Scientist: The surface our binder covers mixes exposed hydrophobic side chains with arginine-rich loops, on a DUF6705 domain-containing protein from Flavobacterium.

Target: MKGQEIVRPIEERLRNNYMDYPNSYYKDTNNKLQNLIGTWIYDDGTNYFKITFFKEKVMENEHYNVFGDKLFTKFLYKKNGRVIYDNYGTNSYPREQGLINTKPSQIQSNFVVNYTIGFYYTEPSTNNCHRRRKLGSLDIIYNNSNPEKLYWKRTTDTRYFHTRPCSNGVEPDDSDFVIPEDMVLTKLL

Starting three-helix minibinder: MLSELEKFQAEMYYYFLKDYVDEVDDEDVKKYLKAVIEFAELNPSKMYLLKYAVEFLDEFYKRKSQ

Colleague: Everything said here about structures and binding is computed, not measured. Swaps always name binder residues, and their contact partners belong to the target.

Scientist: What happens with p.Glu41Gly, p.Leu57Arg and p.Lys62Tyr?

Colleague: On helix 2, Glu41 hydrogen-bonds to target Asn61 and His63. On helix 3, Leu57 grazes His162 and Lys62 rests against it. Predicted binding is greatly reduced, with no reliable placement. Glycine may loosen the helix, but no swap is isolated. The start remains our baseline, the design we build on.

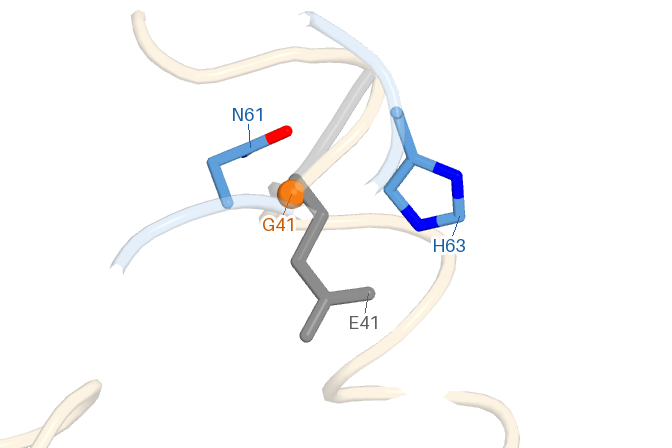
Binder p.Glu41Gly beside target Asn61 and His63, with the old side chain gray, the new orange and target residues blue. Only one of the repeated predictions is pictured each time, with dashes for its possible hydrogen bonds; a bond that most other predictions lack is treated as absent in the text.

Scientist: And p.Tyr15Phe, p.Ser45Ile and p.Asp58Leu?

Colleague: Tyr15, on helix 1, hydrogen-bonds to target Glu60, loop residue Ser45 brushes Asn17, and Asp58 hydrogen-bonds to His162. Predicted binding is sharply reduced, leaving the pose uncertain, perhaps because each swap removes a polar group.

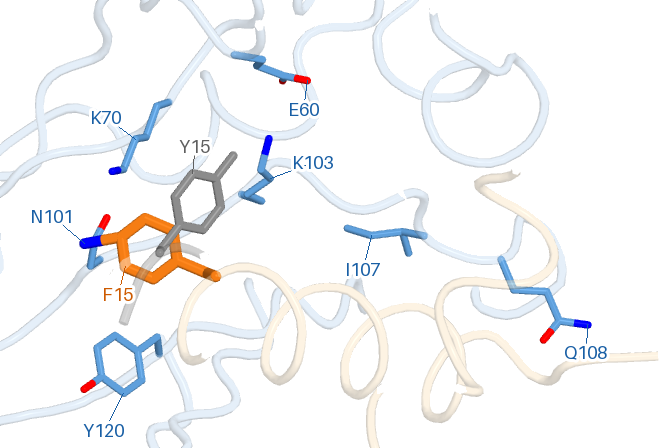
Binder p.Tyr15Phe with target Glu60 and Gln108.

Scientist: What about p.Tyr20Arg with p.Leu57Val?

Colleague: Tyr20, late in helix 1, lies against target Arg133 and Thr163 and bonds to Arg164's backbone, while Leu57 skims His162. Predicted binding is improved, making this the baseline. The binder shifts: Arg20 hydrogen-bonds to Tyr120 and the backbones of Arg132 and Lys134, while Val57 and Leu17 meet target Phe161. Arginine's several donors plausibly suit those backbone carbonyls, though either swap could be responsible.

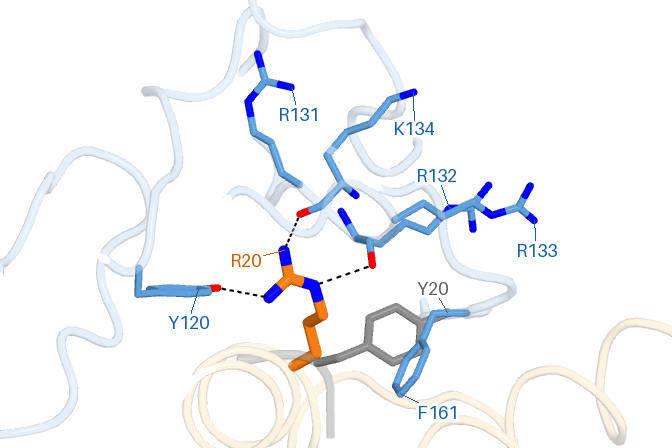
Binder p.Tyr20Arg with target Tyr120, Arg132 and Lys134.

Scientist: How do p.Asp25Ser, p.Val57Leu and p.Asp58Lys fare?

Colleague: Loop residue Asp25 lies along target His162 to Arg164, Val57 touches Phe161, and Asp58 now forms a salt bridge with Arg159. Predicted binding is much reduced, and no dependable pose emerges. Lysine facing arginine suggests charge repulsion.

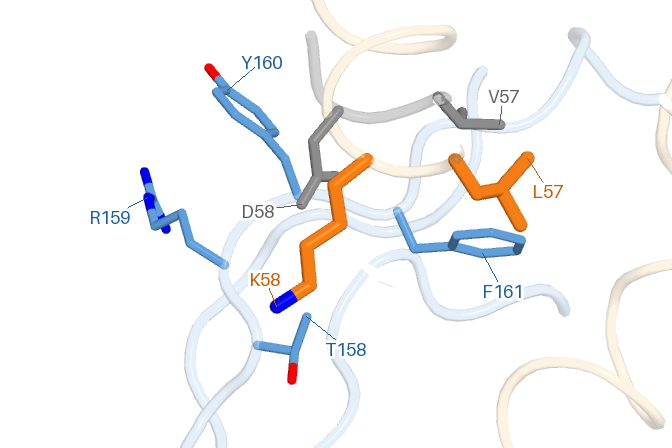
Binder p.Asp58Lys and p.Val57Leu with target Arg159 and Phe161.

Scientist: Suppose the design has p.Lys7Arg and p.Tyr14Phe?

Colleague: Lys7, early in helix 1, hydrogen-bonds to the backbones of target Leu14 and Arg15. Binder Tyr14 has no steady partner. Predicted binding is greatly reduced. Arg7 only skims that stretch, and Phe14 stays unengaged. Lysine's compact tip may fit those carbonyls better.

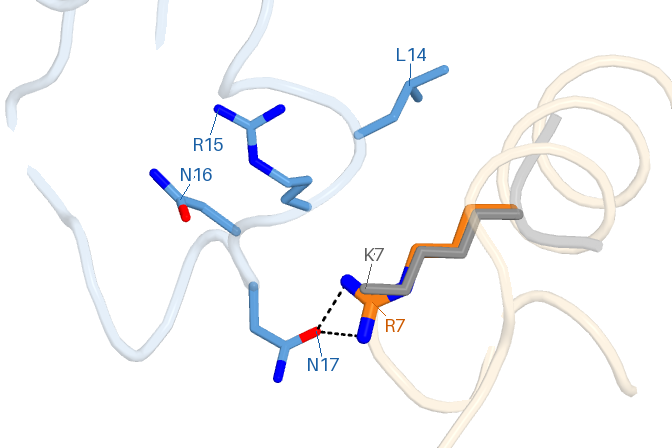
Binder p.Lys7Arg with target Leu14 and Arg15.

Scientist: And p.Phe8Arg with p.Glu11Leu?

Colleague: Phe8 covers target strand residues Phe111 and Gly118, and Glu11 pairs with Arg13. Here predicted binding is strongly reduced. Arg8 touches Phe111 and Val113, and Leu11 meets Leu14. The likely costs are a charge on a nonpolar patch and a lost salt bridge.

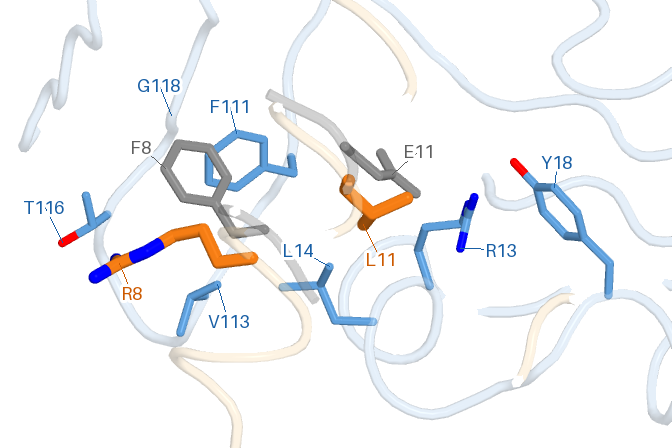
Binder p.Phe8Arg and p.Glu11Leu with target Arg13, Leu14 and Phe111.

Scientist: What comes of p.Lys7Ile, p.Tyr13Phe and p.Ser45Thr?

Colleague: Lys7 bonds to the target backbone, Tyr13 rests on Leu135, and Ser45 just reaches Asn17. Predicted binding is far reduced. Ile7 touches Leu14, Phe13 adds Arg159, and Thr45 settles against Asn17. That packing apparently cannot replace lysine's hydrogen bonds and the contacts that binder Tyr15 and Asp19 lose with target Tyr120.

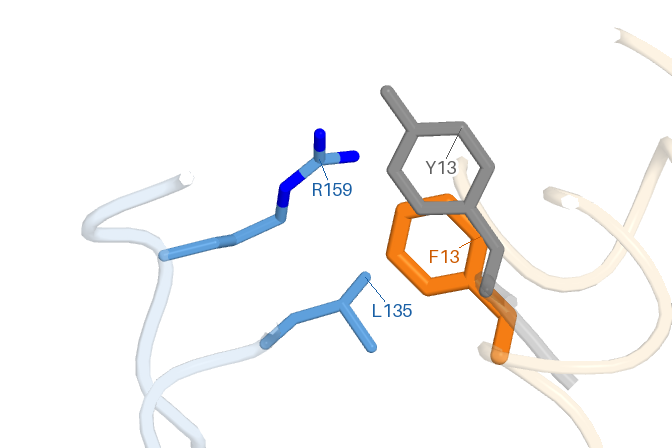
Binder p.Tyr13Phe with target Leu135 and Arg159.

Scientist: How about p.Phe8Trp, p.Leu17Met and p.Lys18Ala?

Colleague: Phe8 sits over target Phe111 and Gly118, Leu17 touches Phe161, and Lys18 has no lasting contact. This design has greatly reduced predicted binding and no trustworthy pose. Tryptophan may be too bulky, although the other swaps could contribute.

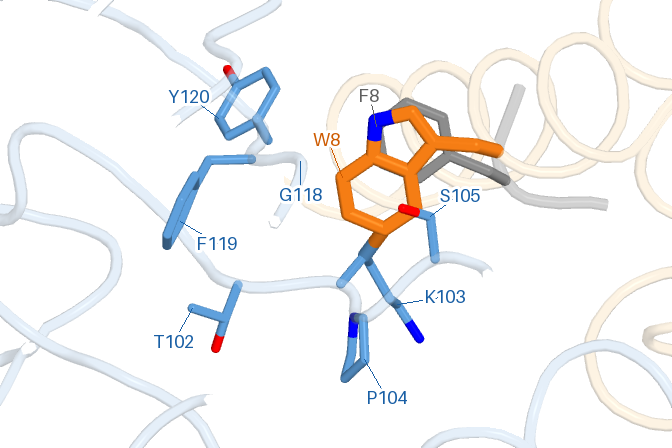
Binder p.Phe8Trp with target Gly118 and Phe119.

Scientist: And p.Phe8Met with p.Asp19Tyr?

Colleague: Phe8 covers that same patch, while Asp19 hydrogen-bonds to target Tyr120. Predicted binding is steeply reduced. Met8 merely grazes Ser109, Tyr19 meets Lys103, and Arg20 loses its bond to Tyr120. Both the flat ring and the polar network are probably missed.

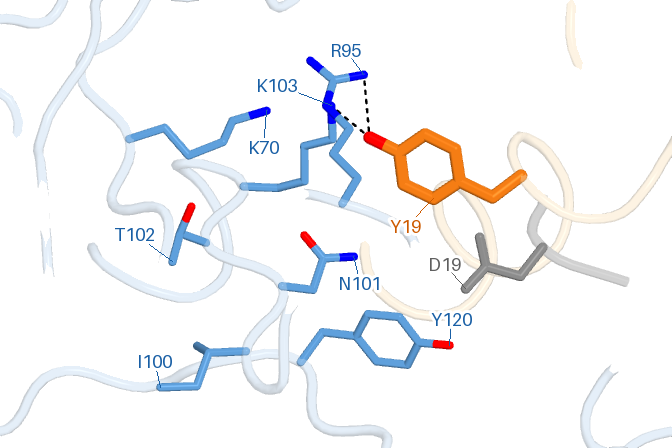
Binder p.Asp19Tyr with target Lys103 and Tyr120.

Scientist: What of p.Met12Val, p.Val24Ile and p.Asp58Glu?

Colleague: Met12 touches target Phe119, Tyr120 and Ser137, loop residue Val24 meets Phe161, and Asp58 holds Arg159 and Tyr160's backbone. Predicted binding is improved, and all three swaps join the baseline. Val12 lies against Leu135 and Ser137, Ile24 and Glu58 keep their predecessors' partners, and binder Val54 regains Phe161. Snugger hydrophobic packing with the charge preserved may explain it, but no single swap can be credited.

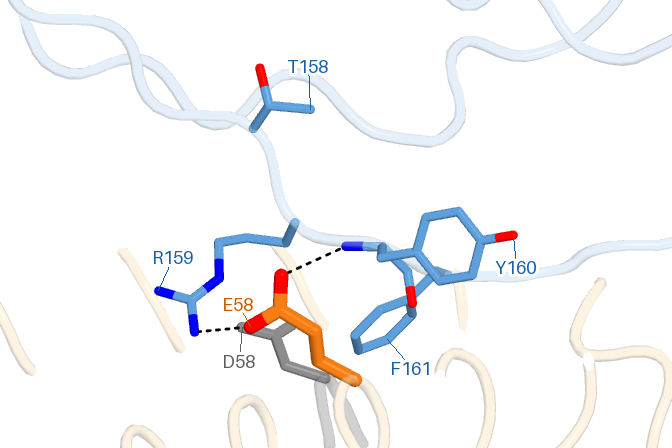
Binder p.Asp58Glu with target Arg159 and Tyr160.

Scientist: Then p.Leu17Arg with p.Asp22Ser?

Colleague: Leu17 leans on target Phe161, and Asp22 hardly reaches Arg164. Predicted binding is heavily reduced, without a reliable pose. A charge probably disrupts the hydrophobic cluster around Phe161.

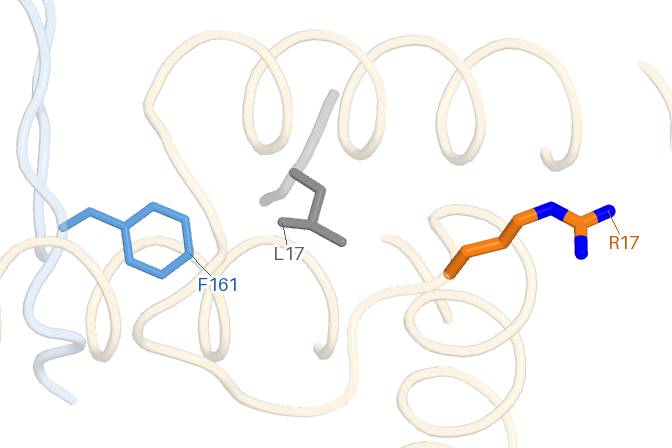
Binder p.Leu17Arg, overlaid on the baseline pose, with target Phe161.

Scientist: What do p.Tyr15Gln, p.Leu33Phe and p.Lys62Gln do?

Colleague: Tyr15 now hydrogen-bonds to target Lys70 and rests on Tyr120. Leu33, on helix 2, brushes Phe161, and Lys62 touches Tyr160. The swaps leave predicted binding much reduced. Gln15 keeps Tyr120 but loses Lys70, Phe33 engages Phe161, and Gln62 has no steady partner. Binder Glu4 and Phe8 also shed contacts, so the losses seem to outweigh the gain.

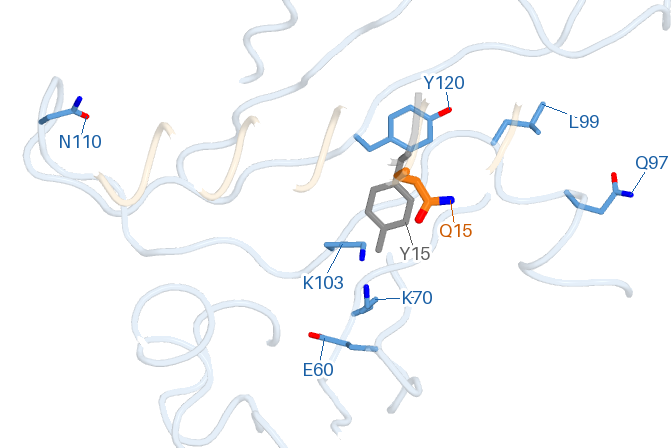
Binder p.Tyr15Gln with target Lys70 and Tyr120.

Scientist: And p.Tyr15Asn, p.Arg20Val and p.Glu41Tyr?

Colleague: Tyr15 and Arg20 both engage target Tyr120, and Glu41's backbone bonds to Asn61. Predicted binding is greatly reduced, and the placement is unclear. Asparagine may be too short, and valine cannot supply arginine's hydrogen bonds.

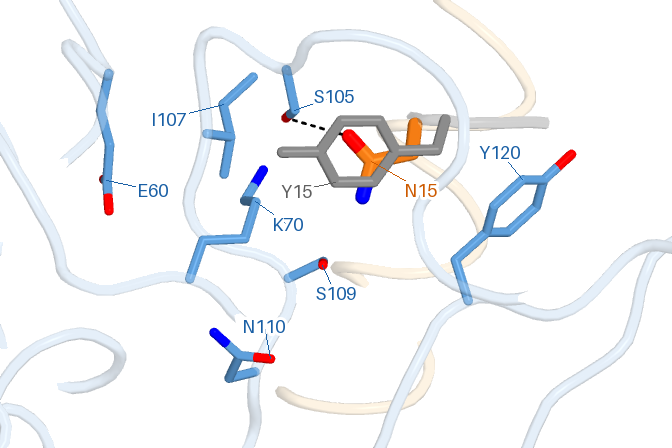
Binder p.Tyr15Asn with target Lys70 and Tyr120.

Scientist: How does a design with p.Lys18Leu, p.Leu42Thr and p.Glu58Ala compare?

Colleague: Lys18 is unengaged, Leu42 contacts target His63 and Tyr64, and Glu58 pairs with Arg159. Predicted binding is sharply reduced, with no settled pose. Losing the acid is a plausible cause, consistent with the leucine and lysine designs at 58, though each carries other swaps.

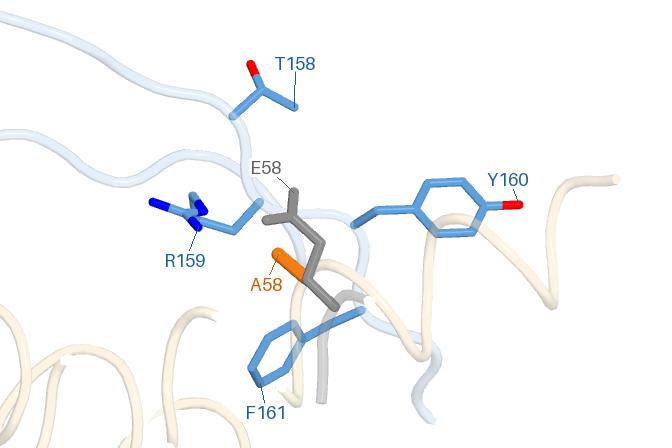
Binder p.Glu58Ala, overlaid on the baseline pose, with target Arg159 and Tyr160.

Scientist: What about p.Glu4Lys, p.Glu11Ile and p.Asp25Ser?

Colleague: Glu4 and Glu11 form salt bridges with target Arg15 and Arg13 respectively, and Asp25 lies against His162 to Arg164. Predicted binding is strongly reduced, and the pose is unresolved. Removing three acids probably spoils the match with these arginines.

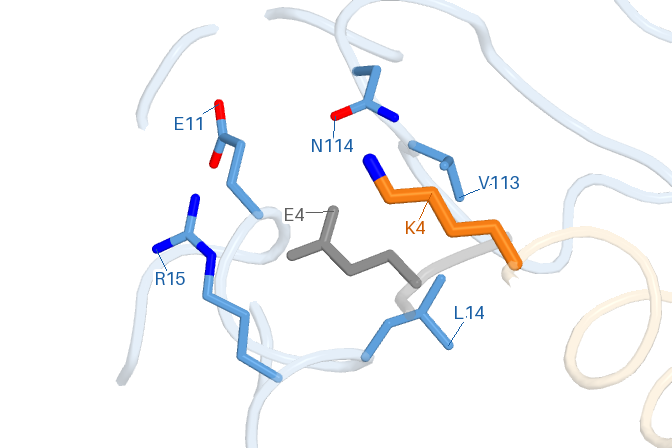
Binder p.Glu4Lys, overlaid on the baseline pose, with target Leu14 and Arg15.

Scientist: And p.Glu11Phe, p.Arg20Ala and p.Glu27Arg?

Colleague: Glu11 pairs with target Arg13, Arg20 bonds to Tyr120 and nearby backbone, and Glu27 lacks a steady partner. The result is much reduced predicted binding. The binder shifts, Phe11 touches Leu14, Ala20 scarcely reaches Arg133, and Glu4 loses Arg15. The missing polar bonds may have held helix 1 in position.

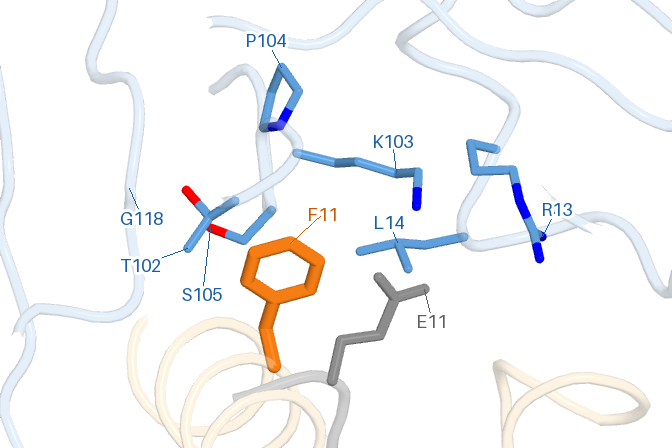
Binder p.Glu11Phe with target Arg13 and Leu14.

Scientist: What happens with p.Arg20Tyr and p.Leu42Glu?

Colleague: Arg20 bonds to target Tyr120, Arg132 and Lys134, and Leu42 contacts His63 and Tyr64. Predicted binding is greatly reduced. Tyr20 lies along His130 to Arg132 and bonds to Arg131's backbone, while Glu42 makes only glancing contacts. Tyrosine probably cannot reproduce arginine's network, though losing leucine may matter too.

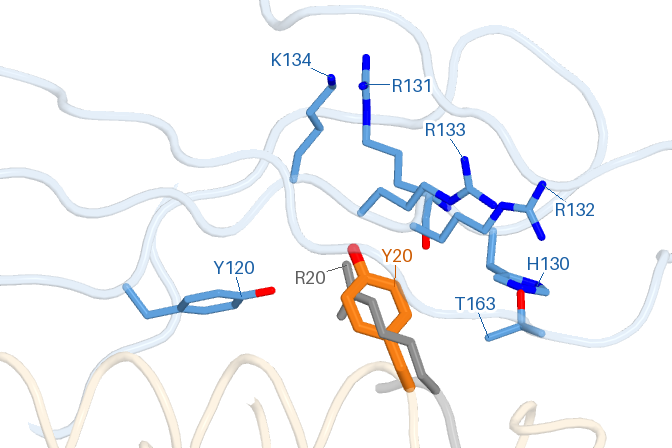
Binder p.Arg20Tyr with target Tyr120, Arg131 and Arg132.

Scientist: Which design is best overall?

Colleague: The one carrying p.Met12Val, p.Tyr20Arg, p.Val24Ile, p.Leu57Val and p.Asp58Glu. Its predicted binding is greatly improved over the start, with a confidently modelled interface.

Its sequence: MLSELEKFQAEVYYYFLKDRVDEIDDEDVKKYLKAVIEFAELNPSKMYLLKYAVEFVEEFYKRKSQ

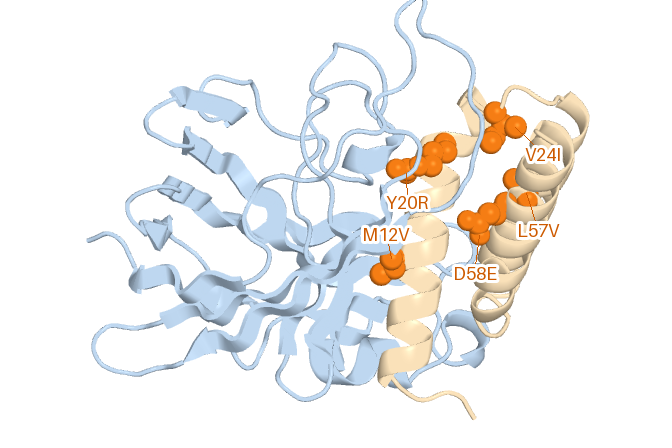
The final complex, with the target pale blue, the binder pale orange and the swapped side chains as orange spheres.

Scientist: So what does this target want from a binder?

Colleague: The swaps come in groups, so individual preferences are inferences. Along helix 1, the predictions favor acids at 4 and 11 facing target Arg15 and Arg13, lysine at 7 for backbone bonding, phenylalanine at 8 over Phe111 and Gly118, and a compact hydrophobic residue at 12. Binder Tyr15, Asp19 and Arg20 surround target Tyr120, with the arginine also bonding to backbone.

Elsewhere they favor aliphatic side chains at 17, 24, 54 and 57 around target Phe161, leucine at 42 against His63, and an acid at 58 for Arg159. They argue against removing or reversing those acids, putting charges on the hydrophobic patches, and trading hydrogen bonds for packing alone.